The target is NirD, the small subunit of nitrite reductase, and the binder is a nanobody.

Target sequence: MLLTLEKNETITWHLACRAEDVPEDGGACALIEGRQVAVFNFTRRGEWYATDNQCPHRQQMALSRGMIGSQGGEPKVACPFHKKTFSLQSGKCLSDKGYEIATYEVRVEDGLVYVAL

Starting nanobody: EVQLLESGGGEVQPGGSLRLSCAASGFTVSTYVMSWYRQAPGKQREWVSTISDGGKTLYAESVKGRFTISRDNAKNTLYLQMSSLRAEDTAVYYCAALMSLGGGGQFGLYWGQGTLVTVKP

In silico complex, binder last:
Amino acid sequence: MLLTLEKNETITWHLACRAEDVPEDGGACALIEGRQVAVFNFTRRGEWYATDNQCPHRQQMALSRGMIGSQGGEPKVACPFHKKTFSLQSGKCLSDKGYEIATYEVRVEDGLVYVAL
Amino acid sequence: EVQLLESGGGEVQPGGSLRLSCAASGFTVSTYVMSWYRQAPGKQREWVSTISDGGKTLYAESVKGRFTISRDNAKNTLYLQMSSLRAEDTAVYYCAALMSLGGGGQFGLYWGQGTLVTVKP
Repeated sequence: MLLTLEKNETITWHLACRAEDVPEDGGACALIEGRQVAVFNFTRRGEWYATDNQCPHRQQMALSRGMIGSQGGEPKVACPFHKKTFSLQSGKCLSDKGYEIATYEVRVEDGLVYVAL
Repeated sequence: EVQLLESGGGEVQPGGSLRLSCAASGFTVSTYVMSWYRQAPGKQREWVSTISDGGKTLYAESVKGRFTISRDNAKNTLYLQMSSLRAEDTAVYYCAALMSLGGGGQFGLYWGQGTLVTVKP
């Protein structure tokens, strides 16, 4: 599946971490071009997700430490501070409609995690 | 102290070849995930190639078949062999090592200073 930007910028892939660096059914944070990106390893589903690490509620750099799970098949993460919960597919807050986070494409190749920014 | 020192850049004609080197000190190249990135004027820095700590190699689609990443453990040096160079390969090329940033769960790249490759029109 190809992602196309609406403007003239192409998607640029960045090395985030090794897959083994991300706890099973957990998250890790990668610093990419000065941005903190949270990466999540849904081990039992064989799925990976990436978002901003900043929770928009109080701007905590905390989502990589959040609890991951699913609700009705939808993958989600709960911020550890005030439990604002975000869809890892849409980035929308599921617990409070006033918040949203950016999500990013993830590719895992030969044990290495790449994020499209 | 960790240092990455790139060299081997220069001017080259289209279709030509260059080999970039990245001499590492303060750590052992073969035990880290190592990458090459490049940045053309006015553009974002882009990933070019990675060699994993297990020796697996990965390449951006734009360079597959033309560039080869390798390392020499005795010299503690990472290489990028570039061939069939094109004008769009003109960029500053950076060596990078994937490193843990503190006590756990945070990772990032440690960068060299870069070396300029110019492919003349």

The site on NirD consists mostly of strands, including Thr12 to Arg18, Gly27 to Leu31, Glu109, Leu112 and Tyr114, along with helical Asp21 and a few loop residues. Numbering runs sequentially along each chain, not by an antibody scheme.

Every structure here, and every verdict on binding, comes from computation rather than measurement. Each candidate adds mutations to the working design, the best nanobody so far, and replaces it only by improving on it.

Problem: Does Ser35Phe leave predicted binding unchanged?

Solution: No, predicted binding falls sharply. Ser35 in CDR1 only grazes the target's Leu15, and with phenylalanine no reliable complex emerges. There is probably too little room for a ring, so serine stays.

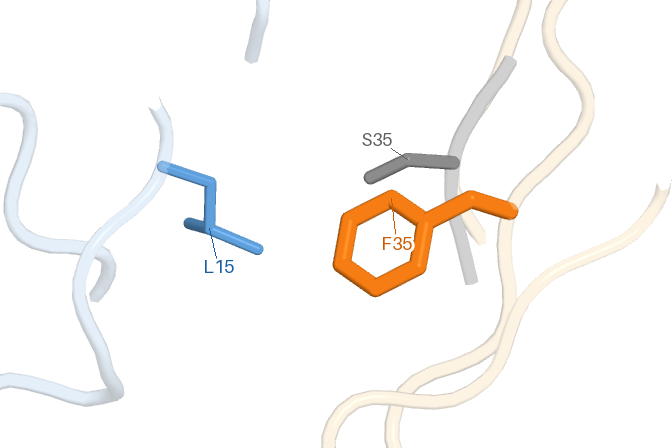
Ser35Phe beside target Leu15, with the old side chain gray, the new one orange and the target blue. In every panel, a dashed line is a polar contact in that particular model; the text counts only contacts that most of the models share.

Problem: Does the Phe107Gly variant show higher predicted affinity than the working design?

Solution: No, its predicted affinity is greatly diminished. Phe107 in CDR3 rests against the target's Cys17, Asp21 and Ala28, while its backbone hydrogen-bonds to those of target Cys29 and Leu31. The variant cannot be placed with confidence, plausibly because glycine removes that packing and loosens the backbone.

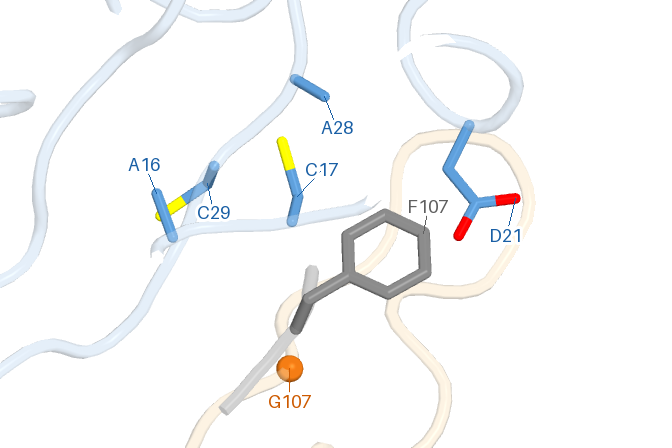
Phe107Gly with target Cys17, Asp21, Ala28 and Cys29.

Problem: Is Asp53Ile/Gly105Arg/Gln106Glu/Leu109Pro good or bad news for modelled binding?

Solution: It is very bad news. In the working design, Asp53 in CDR2 forms a salt bridge with target Arg18. In CDR3, Gly105 bonds backbone to backbone with target Cys29, while Gln106 and Leu109 merely brush the surface. The candidate has no convincing bound arrangement, and no single mutation can be blamed.

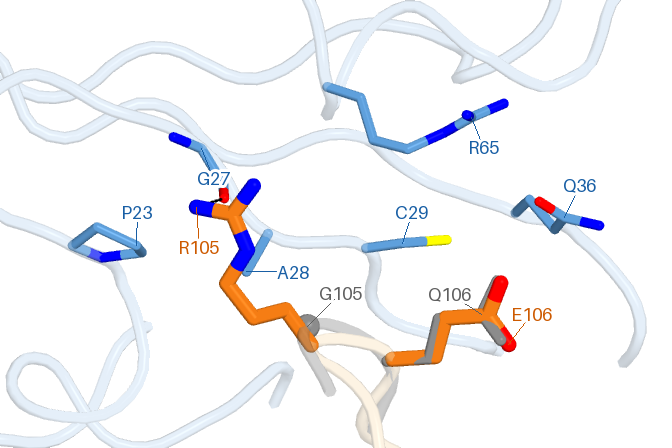
Gly105Arg/Gln106Glu with target Pro23, Ala28, Cys29 and Gln36.

Problem: What consequence does Val33Met have for predicted binding?

Solution: It becomes much weaker. Val33 in CDR1 nestles against the target's Arg18 and Leu112. Methionine is also hydrophobic but yields no dependable complex, suggesting that its longer chain fits poorly. The starting nanobody remains the working design.

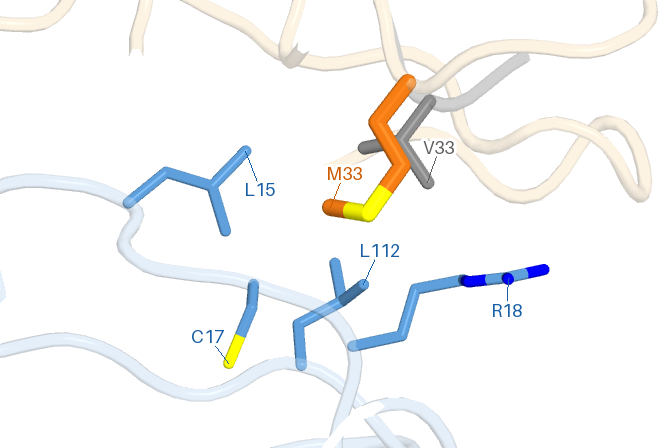
Val33Met with target Leu15, Cys17, Arg18 and Leu112.

Problem: Is computed binding the same after Leu58Lys?

Solution: No, computed binding goes up. Leu58 in CDR2 lies against the target's Glu109, Asp110, Leu112 and Tyr114, and lysine forms salt bridges with both acids. The nanobody shifts, and its framework loses the Tyr37 hydrogen bond to target Leu15, the Arg45 salt bridge to target Glu33 and the Trp47 contact with target Tyr114. The new charge pairing apparently outweighs these losses, and Lys58 is carried forward.

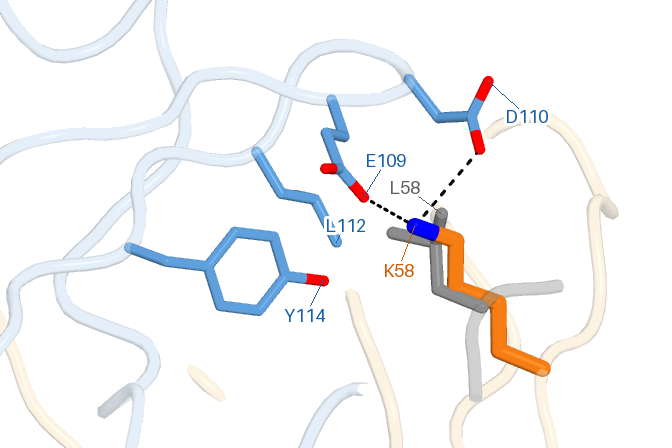
Leu58Lys with target Glu109, Asp110, Leu112 and Tyr114.

Problem: Does Tyr32His/Val33Asp/Lys58Leu/Gln106Phe enhance predicted affinity over the working design?

Solution: Yes, predicted affinity is enhanced. Asp33 keeps valine's contacts and adds a salt bridge to target Arg18, which His32 now touches lightly. Phe106 covers target Leu31 and Gln36 as well as Cys29, glutamine's partner. Leu58 trades lysine's salt bridges for packing against target Glu109 and Tyr114.

The nanobody's Tyr37 and Arg45 also regain their lost bonds, and Arg45 adds a backbone hydrogen bond with target Thr12. The credit cannot be divided among the mutations, and all four are kept.

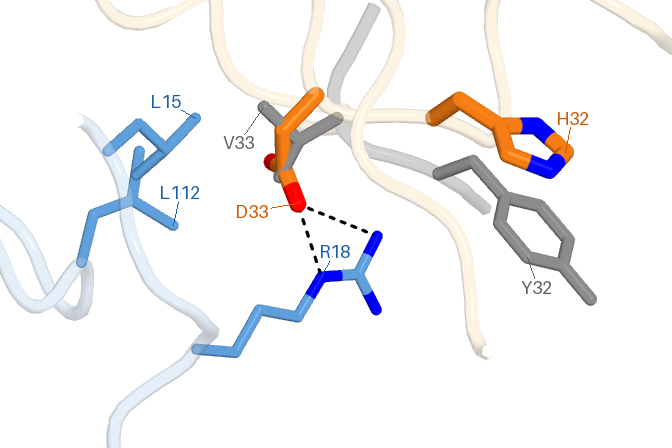
Tyr32His/Val33Asp with target Leu15, Arg18 and Leu112.

Problem: Does Thr31Asp/Asp33Val/Asp53Arg/Gly54Glu bring good or bad news for predicted binding?

Solution: It brings bad news. Target Arg18 loses its salt bridges to the nanobody's Asp33 and Asp53 and its backbone hydrogen bond with Thr31, and now faces the positive charge of Arg53. The new acids, Asp31 and Glu54, find no lasting partner. The spoiled charge match is the likely cause, and the candidate is dropped.

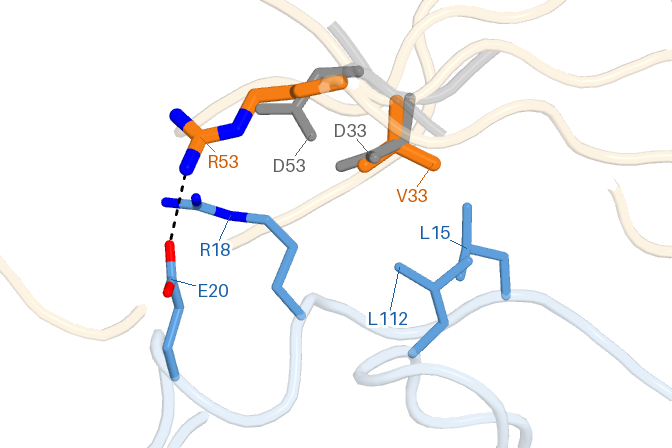
Asp33Val/Asp53Arg with target Leu15, Arg18, Glu20 and Leu112.

Problem: What effect does Leu58Asn have on modelled binding?

Solution: It becomes stronger. Leucine presses against the target's Glu109 and Tyr114, whereas asparagine only skims these and target Arg107. Elsewhere, framework Trp47 gains contact with target Trp13. A small polar group may suit this charged patch, though the local contacts do not explain the gain. Asn58 joins the working design.

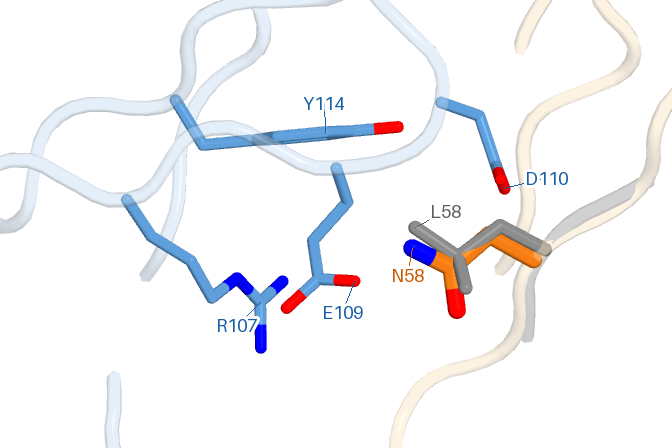
Leu58Asn with target Arg107, Glu109, Asp110 and Tyr114.

Problem: Does Ser35Ala/Gly105Phe leave expected binding as it was?

Solution: No, expected binding rises. Phe105 preserves the backbone hydrogen bond to target Cys29 and adds packing against target Pro23 and Ala28, although neighbouring Phe106 loses its packing against target Gln36. Ala35, like serine, hardly reaches target Leu15. The added ring is a plausible contributor, but neither mutation is tested alone. Both are kept.

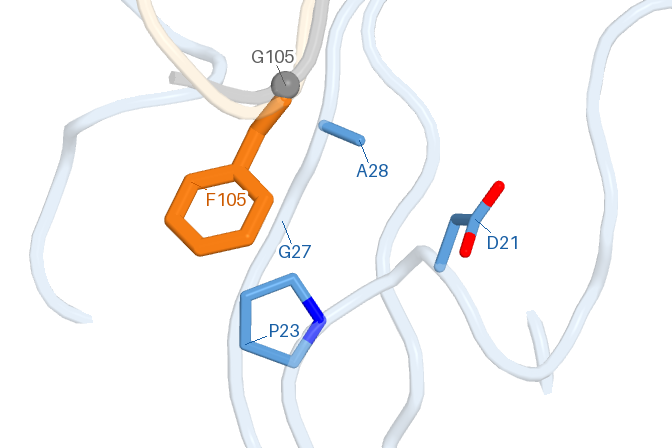
Gly105Phe with target Asp21, Pro23, Gly27 and Ala28.

Problem: Does the Asp33Gly/Gly108Ile variant exceed the working design in computed affinity?

Solution: No, its computed affinity is far lower, and no credible complex is found. Glycine cannot supply Asp33's salt bridge to target Arg18 or its packing against target Leu112. Isoleucine adds bulk in CDR3, where Gly108 just reaches target Leu31. Either change could be responsible, and neither is kept.

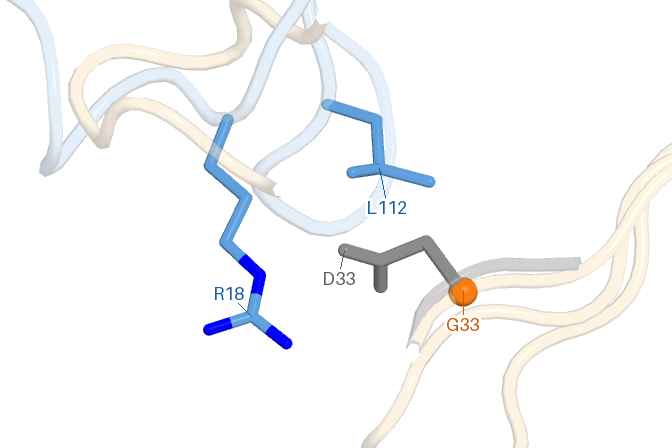
Asp33Gly, overlaid on the earlier design's pose, with target Arg18 and Leu112.

Problem: Is Thr31Ile/Asp33Glu/Ser52Gly/Phe107Ile welcome or unwelcome news for predicted binding?

Solution: It is very unwelcome. Thr31 and Asp33 both hold target Arg18, Ser52 grazes target Leu112, and Phe107 covers the patch around target Cys17. Glutamate keeps the charge but is longer, while isoleucine stays hydrophobic but lacks the ring. Shape may therefore matter, though with no trustworthy pose and four mutations at once, the cause stays open.

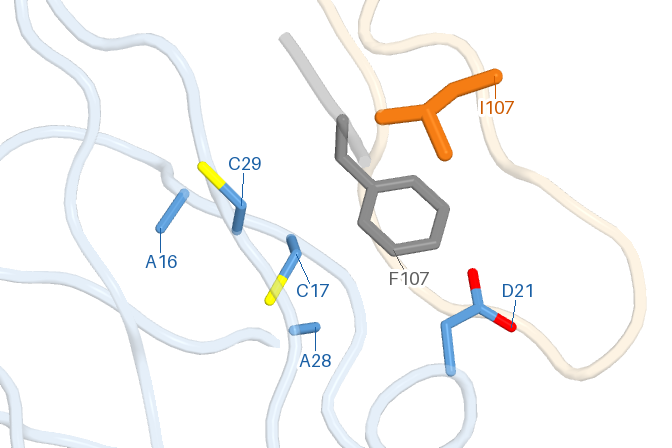
Phe107Ile, overlaid on the earlier design's pose, with target Cys17, Asp21 and Ala28.

Problem: What does Phe107Lys do to computed binding?

Solution: It weakens it greatly. Lysine might seem a partner for target Asp21, yet it makes no persistent contact, losing both phenylalanine's packing and its backbone bonds. The nanobody moves, and its Thr31, Arg45 and Trp47 also lose contacts. This suggests that the ring helps position the whole interface, and Phe107 stays.

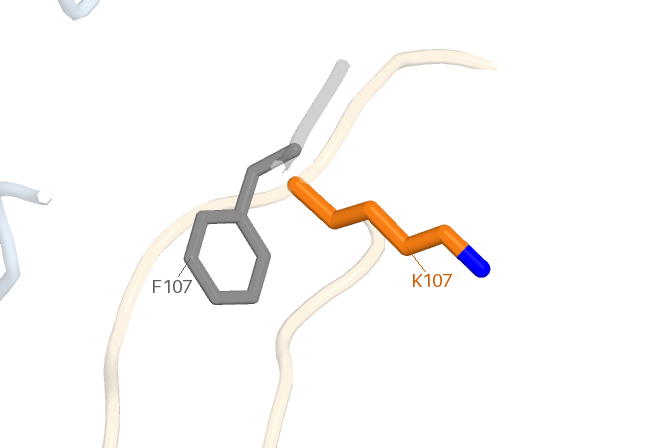
Phe107Lys, with the old binder overlaid on the new pose and no target residue near enough to draw.

Problem: Is predicted binding unchanged by Asn58Leu/Phe106Arg?

Solution: No, predicted binding drops steeply. In the current working design, Asn58 hydrogen-bonds to target Glu109, and leucine replaces that bond with packing. Phe106 lies on target Cys29 and Leu31, whereas arginine only brushes target Pro23 and Cys29, perhaps because a charge suits this nonpolar surface poorly. The nanobody shifts, breaking Thr31's bond to target Arg18 and Arg45's salt bridge to target Glu33. Leu58 has already fared worse than Asn58, so both mutations may contribute.

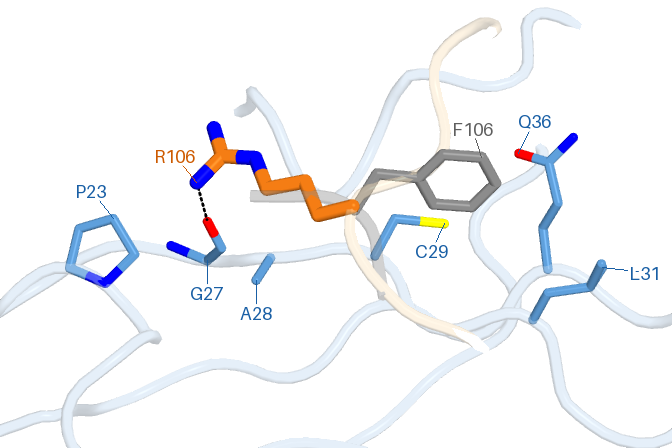
Phe106Arg with target Pro23, Cys29, Leu31 and Gln36.

Problem: Does Asp53Asn/Leu98Glu/Phe106Leu/Phe107Leu raise modelled affinity above that of the working design?

Solution: No, modelled affinity is much diminished, and the nanobody's placement becomes uncertain. Asn53 lacks the charge that pairs with target Arg18. Glu98 puts an acid where a CDR3 leucine meets the target's nonpolar Leu15 and Cys17. Smaller leucines replace the two rings that lie around target Ala28 to Leu31. Any of these could hurt.

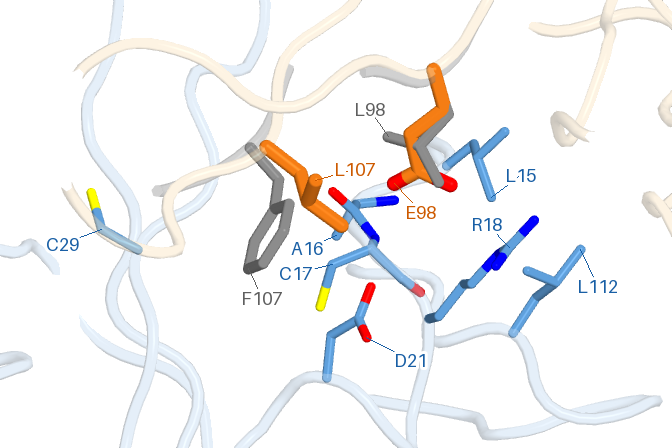
Leu98Glu/Phe107Leu, overlaid on the earlier design's pose, with target Leu15, Cys17, Asp21 and Cys29.

Problem: Is Ser52Met/Gly108Trp good or bad news for expected binding?

Solution: It is decidedly bad news, with a large predicted loss and no reliable pose. Ser52 in CDR2 and Gly108 in CDR3 make only glancing contact with target Leu112 and Leu31, respectively. Light contact need not mean spare room, and one or both larger side chains probably crowd the interface.

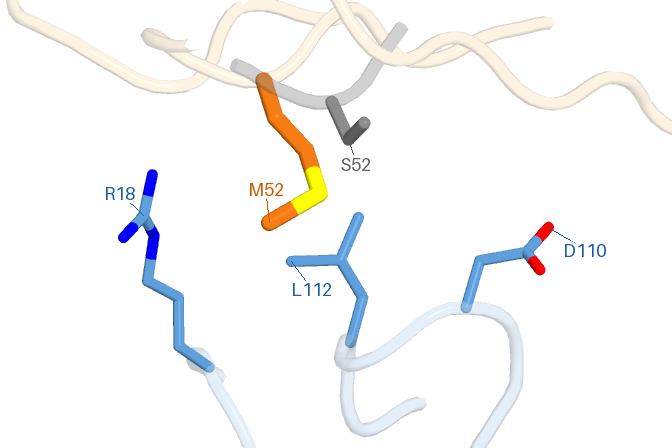
Ser52Met with target Arg18, Asp110 and Leu112.

Problem: What consequence does Asn58Met have for predicted binding?

Solution: Essentially none. Methionine gives up the hydrogen bond to target Glu109 and instead leans on that residue and target Tyr114. The exchange appears about even, so Asn58 stays.

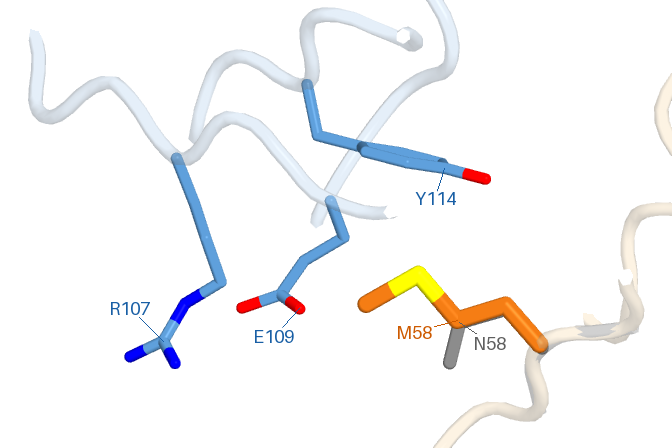
Asn58Met with target Arg107, Glu109 and Tyr114.

The best design overall carries Tyr32His/Val33Asp/Ser35Ala/Leu58Asn/Gly105Phe/Gln106Phe. It is predicted to bind far better than the starting nanobody, and its interface is modelled with confidence.

Final sequence: EVQLLESGGGEVQPGGSLRLSCAASGFTVSTHDMAWYRQAPGKQREWVSTISDGGKTNYAESVKGRFTISRDNAKNTLYLQMSSLRAEDTAVYYCAALMSLGGGFFFGLYWGQGTLVTVKP

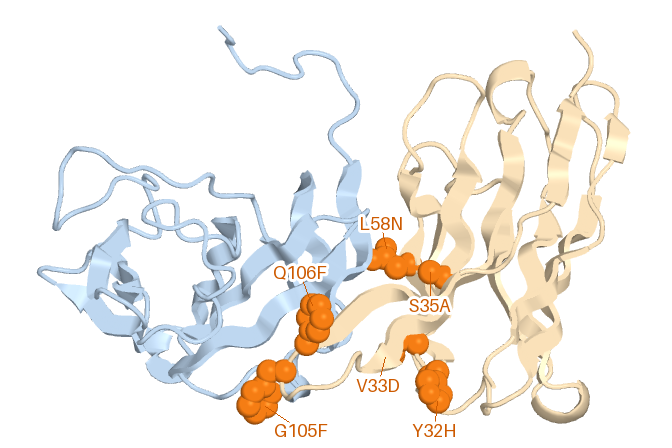
The final complex, with NirD pale blue, the nanobody pale orange and the side chains that differ from the start as orange spheres.

Against NirD, the predictions favor an aromatic stretch of CDR3 whose backbone pairs with target Cys29 and Leu31. The nanobody's Phe107 has the clearest support, while Phe105 and Phe106 arrive alongside other mutations, and Leu98 and Leu101 add hydrophobic contact. The predictions also favor short acids, the nanobody's Asp33 and Asp53, around target Arg18. Framework Tyr37, Arg45 and Trp47 extend the interface. Binder position 58, facing target Glu109, is more permissive: lysine and asparagine each improve on leucine, and methionine roughly matches asparagine.

In the nanobody, the changes to avoid are losing the ring at 107, a large ring at 35 and a long side chain at 33. On the weaker evidence of combined mutations, the predictions also disfavor bulk at 52 or 108, charge at 98 or 106, and a positive residue facing target Arg18.